# Mutating a minibinder against a MoaD/ThiS family protein

The target is a MoaD/ThiS family protein from a Chloroflexota bacterium.

Target sequence: MKITVELQGYLDQYAPGEDATFSYEVAGGATVGDVLERLEISEELAAAVIVGGEATDRERTLAEGDRLTLMPPLAGG

Starting minibinder: SNELEEKVEMRRELLAEIRKIVERLRERGAPEELLREIEELIEKALENVEDRKAFRKYLREINRLLKRAREEARQ

Predicted starting complex, target first:
């Protein structure tokens, strides 16, 4: 299934390309935690998780077309 | 430019957060040799904060070693 991932602040350093917002293909039933692991983002670095405009956590199961936003504990400098 | 300075500041903030993770892993008994390897990579990343490609290369290696250190730390 395809989702949209947005990496805010310093998390943009983990994007697979140059864009901090990208389409990402994941397995059916994948969680936010699975995305973090696949992007190689240490769990401690993503303090806020938003899916579909709702704040949630790493256990949230993703669905086709979801927008996942990951934010650091300290926004920018 | 202002955009480069902002990216450099964000990269420094990221590395500072990673240092805090290293210290927590040290307190949990992660292998000191592995933690020192991570610290060396942090310094190399700092030396390359203006070079996006080099910085990202060191960052990915740091993350791989952090995962190993976490797996070897006490539960």
């Amino acid at each position: 299934m395809k989702i949209t991932v947005e990496l805010q602040g310093y998390l943009d350093q983990y994007a697979p390309g140059e864009d901090a917002t990208f389409s990402y293909e994941v397995a059916g039933g994948a969680t936010v935690g699975d995305v973090l692991e696949r992007l190689e983002i240490s769990e401690e670095l993503a303090a806020a998780v938003i899916v579909g405009g709702e704040a949630t956590d790493r256990e949230r199961t993703l669905a086709e077309g979801d927008r996942l936003t990951l934010m650091p504990p300290l926004a920018g400098g | 430019s202002n955009e480069l300075e902002e990216k450099v500041e964000m990269r420094r903030e990221l590395l500072a957060e990673i240092r805090k993770i290293v210290e927590r892993l040290r307190e949990r008994g992660a292998p000191e040799e592995l933690l020192r390897e991570i610290e060396e990579l942090i310094e190399k990343a700092l030396e390359n904060v203006e070079d996006r490609k080099a910085f990202r290369k060191y960052l990915r290696e740091i993350n791989r070693l952090l995962k190993r250190a976490r797996e070897e730390a006490r539960q």

Every structure and every effect on binding described here comes from computational prediction, not from measurement.

## Trial 1: L25F

What happens when Leu25, in the binder's first helix, becomes phenylalanine? The modelled interaction gets stronger. The leucine has no consistent contact with the target, whereas the phenylalanine rests against target Glu44. The larger ring probably helps by reaching the carbon stretch of the glutamate while keeping this position nonpolar. L25F joins the running best.

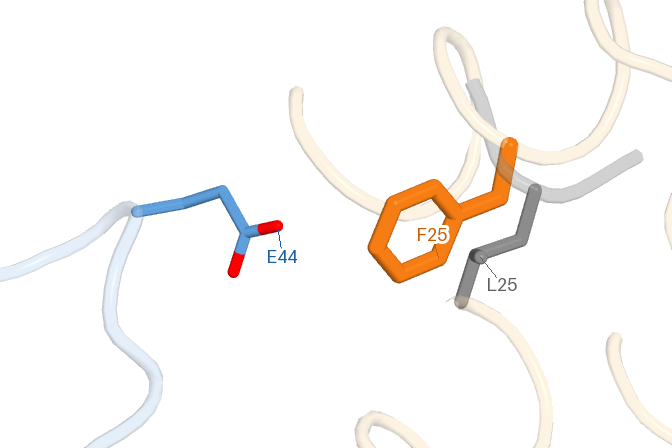
L25F beside target Glu44, with the old side chain in gray, the new one in orange and the target in blue. The close-ups each come from a single predicted structure, whose polar contacts are dashed; some don't hold up in repeat predictions, and the text doesn't count them.

## Trial 2: R64E

Does reversing a charge in the binder's third helix, with R64E, make a difference? The modelled interaction stays about the same. Arg64 has no steady partner on the target in this design, and the new glutamate lies near the like charge of target Glu40. Meanwhile, binder Asn63 leaves target Tyr14 to lean against Glu40 and hydrogen-bond to the backbone of Ser42. Any repulsion may be mild, or offset by that shift. Arg64 stays.

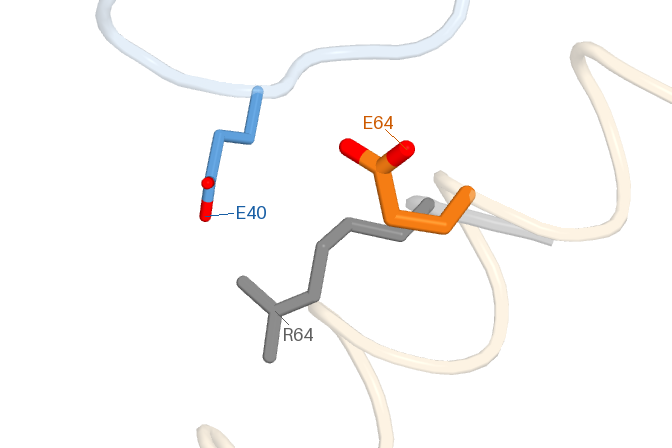
R64E, shown with target Glu40.

## Trial 3: E13Q

Suppose E13Q removes a charge from the first helix while keeping the side chain's size: what follows? There is little change in the modelled interaction. Binder Glu13 lies against target Tyr10, and the glutamine only grazes it. This suggests that the contact contributes little, and the running best keeps Glu13.

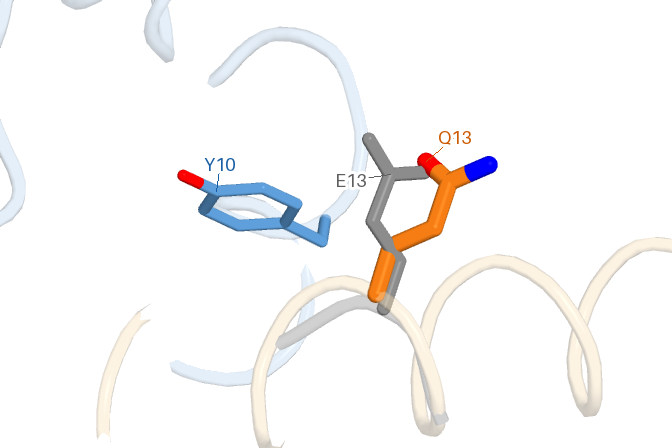
E13Q, shown with target Tyr10.

## Trial 4: L14S

How does the design respond to L14S, which puts a small polar side chain in the first helix? The modelled interaction weakens. Binder Leu14 nestles among target Tyr10, Gln13, Tyr14 and Leu45, and of these serine reaches only Tyr10. Binder Arg56 picks up contacts with target Gln13 and the backbone of Gly17, but they do not make up the difference. Serine likely leaves a largely hydrophobic patch underfilled, so Leu14 is retained.

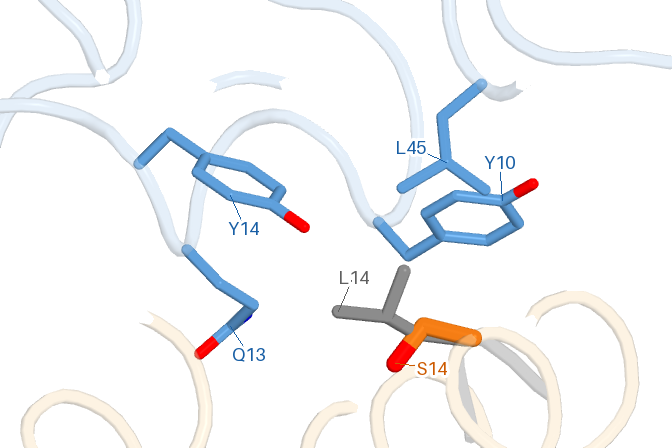
L14S among target Tyr10, Gln13, Tyr14 and Leu45.

## Trial 5: F25Y

What comes of adding a hydroxyl to the binder's ring with F25Y? The result is a weaker modelled interaction. Tyrosine still rests on target Glu44 and now hydrogen-bonds to it, while binder Met10 loses touch with target Gly9. A hydroxyl and a carboxylate both give up favorable contacts with water in order to pair, so the new bond may not repay its cost. Phe25 remains.

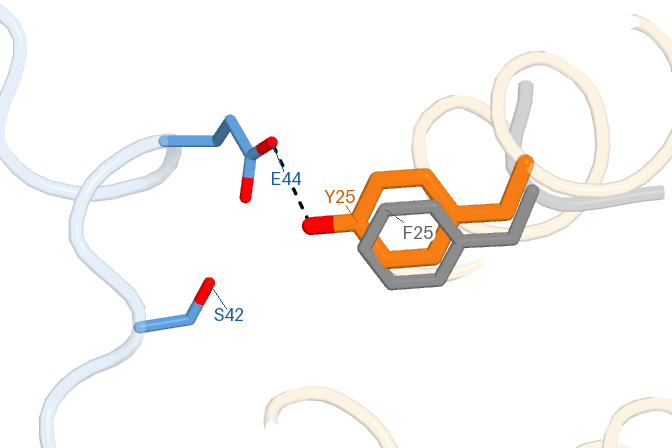
F25Y with target Ser42 and Glu44.

## Trial 6: I21R

Binder Ile21, in the first helix, sits beside the negatively charged target Glu44, so what does I21R do? It makes the modelled interaction much weaker. Isoleucine touches both Glu44 and Leu45 of the target. Arginine stays against Glu44 and hydrogen-bonds to its backbone, but gives up Leu45.

Elsewhere, the salt bridge from binder Lys67 to target Glu37 disappears, although other contacts form, including a bridge from binder Lys7 to target Glu18. The likely problem is the loss of nonpolar cover for Leu45. The running best keeps Ile21.

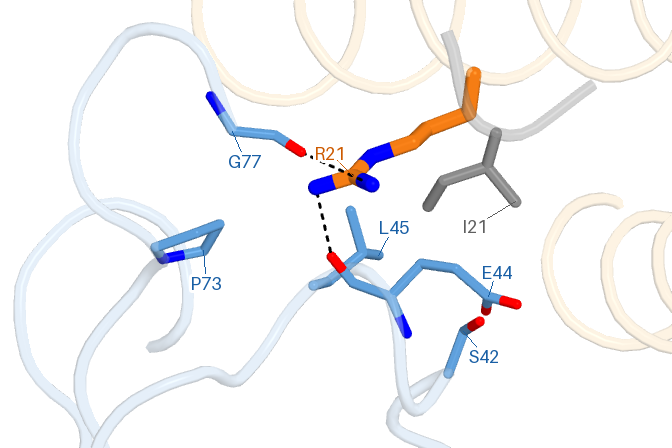
I21R with target Ser42, Glu44, Leu45, Pro73 and Gly77.

## Trial 7: R64V

What if binder Arg64 becomes a short, nonpolar valine? The modelled interaction is essentially unchanged. Neither side chain engages the target steadily, and binder Asn63 again moves from target Tyr14 toward Glu40 and Ser42. With positive, negative and nonpolar residues faring alike, position 64 appears tolerant. The mutation is not carried forward.

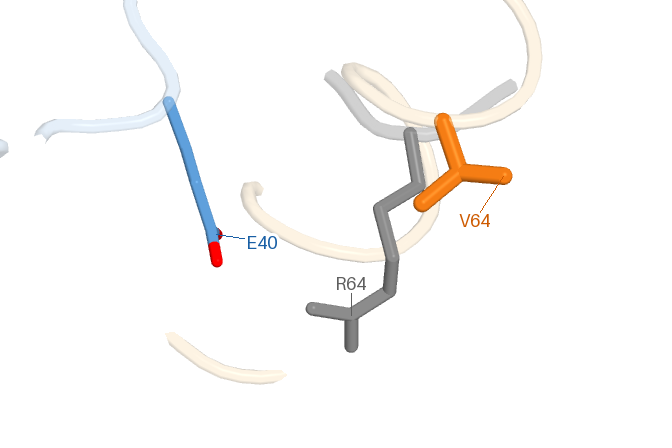
R64V, shown with target Glu40.

## Trial 8: E13K

Does a full charge reversal in the first helix, E13K, shift the balance? The modelled interaction gets neither appreciably stronger nor weaker. Where the glutamate lies against target Tyr10, lysine merely brushes Tyr10 and Gly77. Taken with E13Q, this suggests that the target cares little about the charge at binder position 13. Glu13 stays in place.

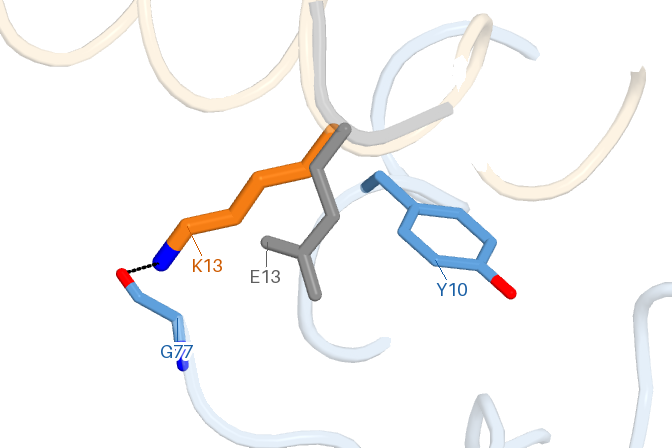
E13K with target Tyr10 and Gly77.

## Trial 9: E17D

What is the effect of E17D, which shortens an acidic side chain in the first helix by one carbon? The modelled interaction strengthens. Binder Glu17 simply rests against target Tyr10, while aspartate keeps that contact and adds a hydrogen bond. The shorter side chain plausibly places its carboxylate well for the tyrosine hydroxyl and has less flexibility to lose. The running best is now L25F+E17D.

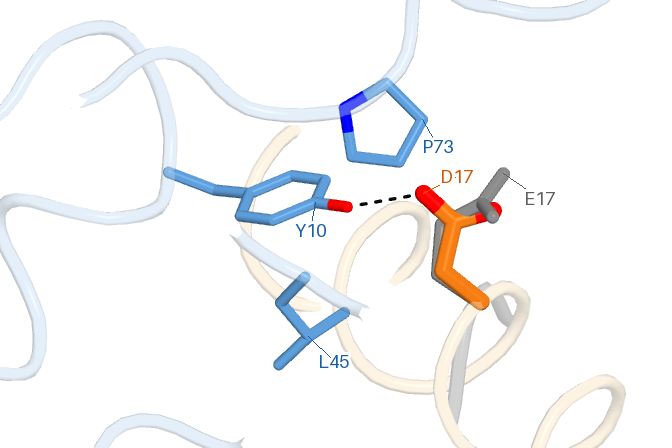
E17D with target Tyr10, Leu45 and Pro73.

## Trial 10: L59M

How does exchanging one hydrophobic residue for another, L59M in the third helix, turn out? The modelled interaction comes out weaker. Binder Leu59 sits against target Tyr14, which methionine hardly reaches, and binder Leu14 loses its own contact with that tyrosine. Leucine's branched shape seems to support a fit around the ring that the more flexible methionine cannot match. Leu59 is kept.

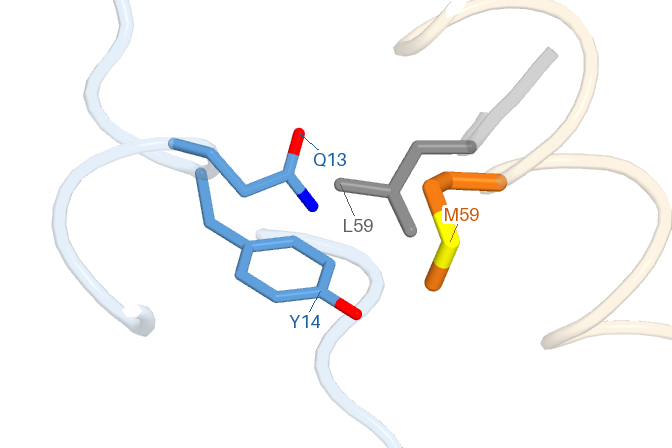
L59M with target Gln13 and Tyr14.

## Trial 11: N63V

Where does N63V, a turn further along the third helix, take the design? It leads to a much weaker modelled interaction. In the running best, binder Asn63 touches target Glu40 and hydrogen-bonds to the backbone of Glu40 and Ser42, in a loop. Valine keeps the touch, but its side chain cannot form those bonds.

The first helix also loses contacts: binder Met10 with target Gly9, binder Leu14 with target Tyr14, and binder Phe25 with target Glu44. Such scattered losses suggest that valine changes how the whole binder sits. Asn63 stays in the running best.

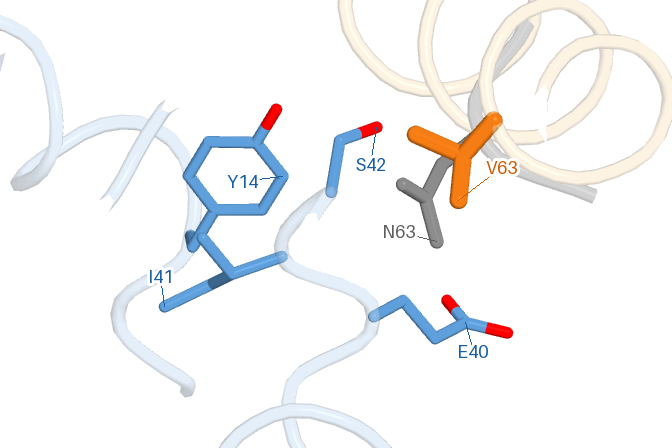
N63V with target Tyr14, Glu40, Ile41 and Ser42.

## Trial 12: I21H

What does a compact polar ring do in the first helix, as in I21H? The modelled interaction weakens sharply. Like arginine, histidine contacts target Glu44 and bonds to its backbone, but loses the isoleucine's contact with Leu45. Binder Arg70 also loses its hydrogen bond to target Ser42. Both replacements point to the same inference, that a backbone hydrogen bond here is a poor exchange for hydrophobic contact with Leu45. Ile21 remains.

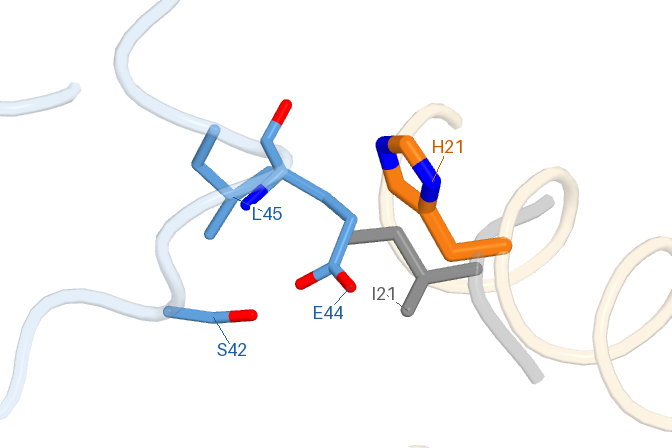
I21H with target Ser42, Glu44 and Leu45.

## Trial 13: R70Y

And if Arg70, near the end of the binder's third helix, becomes tyrosine? The modelled interaction gets far weaker. Arginine hydrogen-bonds to target Ser42, lies along Glu43 and forms a salt bridge with Glu44. Tyrosine only skims Glu44. Binder Arg24 forms a bridge to that glutamate instead, without restoring the predicted strength. This acidic stretch appears to suit a long, positive side chain at position 70, and Arg70 is retained.

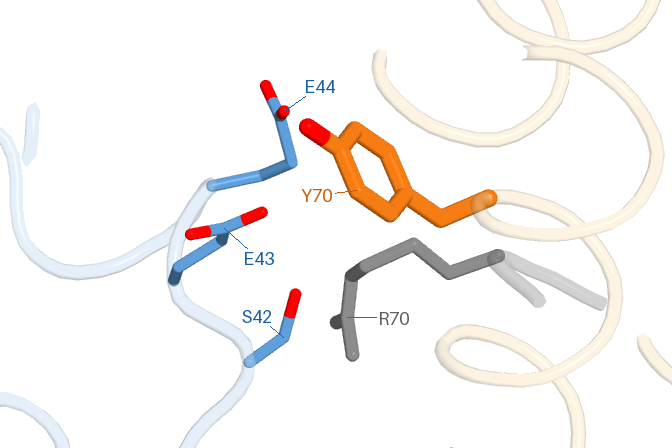
R70Y with target Ser42, Glu43 and Glu44.

## Trial 14: N63P

What should we expect from N63P, which places proline within the third helix? The modelled interaction grows stronger. Proline rests against target Glu40 without the asparagine's hydrogen bonds to the loop backbone. Other polar links go too: binder Arg52 to the backbone of target Gly17, binder Arg70 to target Ser42, and a salt bridge that binder Arg64 has by now formed with target Glu40.

The contacts do not explain the gain. Proline often bends or strains a helix, and it might adjust the fit favorably here, but that is conjecture. The running best becomes L25F+E17D+N63P.

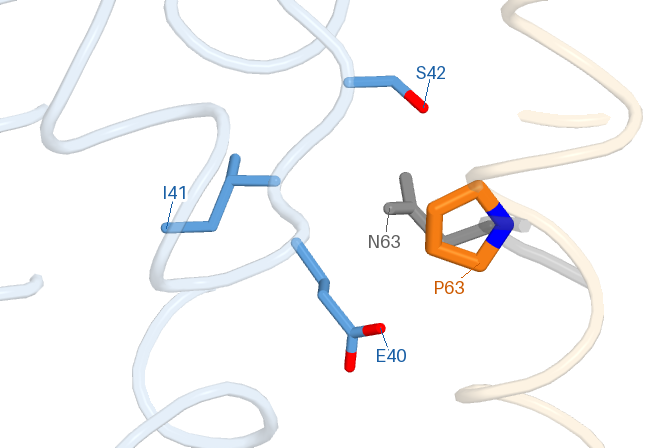
N63P with target Glu40, Ile41 and Ser42.

## Trial 15: F25N

Binder Phe25 now only grazes target Glu44, so what does F25N change? It leaves the modelled interaction far weaker. Asparagine grazes Glu44 as well, and binder Arg52 regains its bond to the backbone of target Gly17, so the contacts do not account for the drop. Since phenylalanine has outdone leucine, tyrosine and asparagine, a large, wholly nonpolar ring may be what counts, perhaps partly by supporting the binder's own fold. Phe25 stays.

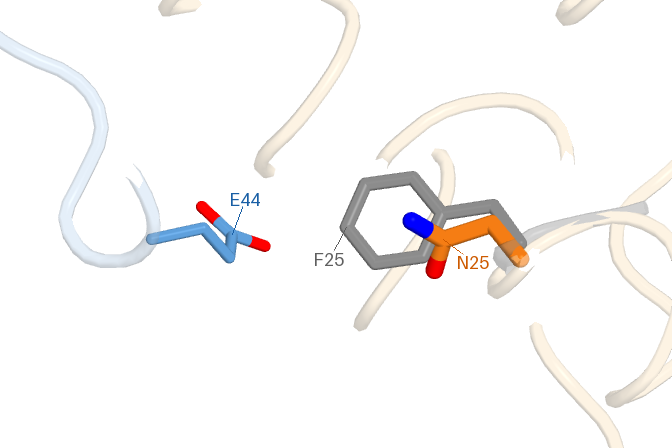
F25N, shown with target Glu44.

## Trial 16: P63Q

How does a flexible, polar glutamine compare with the binder's Pro63? With P63Q, the modelled interaction gets weaker. Glutamine keeps proline's contact with target Glu40, lies against Tyr14, and hydrogen-bonds to Tyr14 and the backbone of Ser42. Binder Arg11, Arg52 and Arg64 also gain contacts with target Gln13, Gly17 and Glu40, respectively.

These additions leave the result unexplained. Across asparagine, valine, proline and glutamine, hydrogen bonding does not track the outcome, so local shape may matter more. Pro63 is kept.

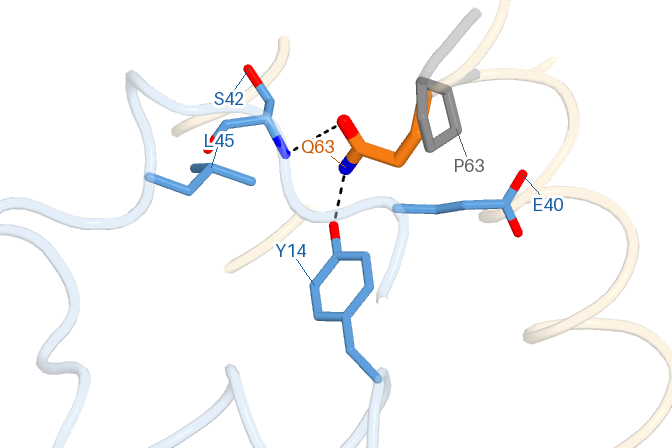
P63Q with target Tyr14, Glu40, Ser42 and Leu45.

## The resulting design: E17D+L25F+N63P

The best design overall carries E17D+L25F+N63P. Its modelled interaction is much stronger than that of the starting design, and its interface is predicted with confidence.

Final sequence: SNELEEKVEMRRELLADIRKIVERFRERGAPEELLREIEELIEKALENVEDRKAFRKYLREIPRLLKRAREEARQ

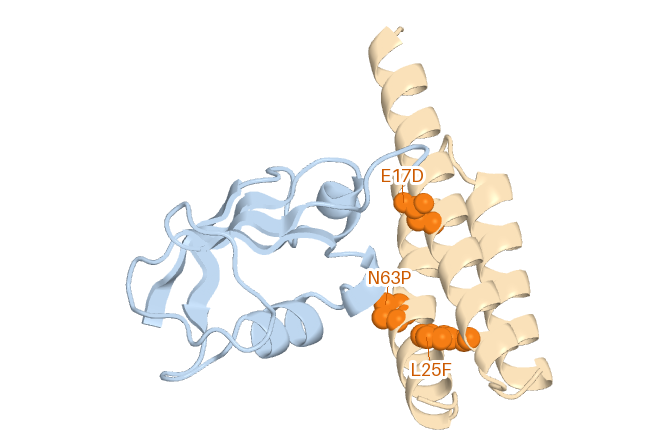
The whole final complex, with the target in pale blue, the binder in pale orange and the side chains from E17D+L25F+N63P as orange spheres.

## What this target wants from a binder

The predictions favor a nonpolar center over target Tyr10, Tyr14 and Leu45. Binder Leu14, Ile21 and Leu59 supply branched hydrophobic side chains there, and each outdoes every replacement tried. Binder Met10, Ile18 and Phe55 add nearby contacts, though their importance is untested. At binder position 17, a short aspartate that hydrogen-bonds to target Tyr10 is preferred to glutamate.

Around this center, positive binder residues meet acidic target residues. The clearest preference is for binder Arg70, which bridges to target Glu43 and Glu44. Binder Lys67 and Arg52, both untested, pair with target Glu37 and Glu18, respectively. The predictions also favor phenylalanine at binder position 25 and proline at 63, for reasons that direct contacts do not fully reveal, while positions 13 and 64 tolerate the charge changes tried.

They disfavor serine at binder position 14, polar or charged residues at 21 and polar ones at 25, methionine at 59, valine or glutamine at 63, and tyrosine at 70. On this surface, the predictions favor preserving nonpolar fit, and an added hydrogen bond alone is an unreliable sign of a stronger modelled interaction.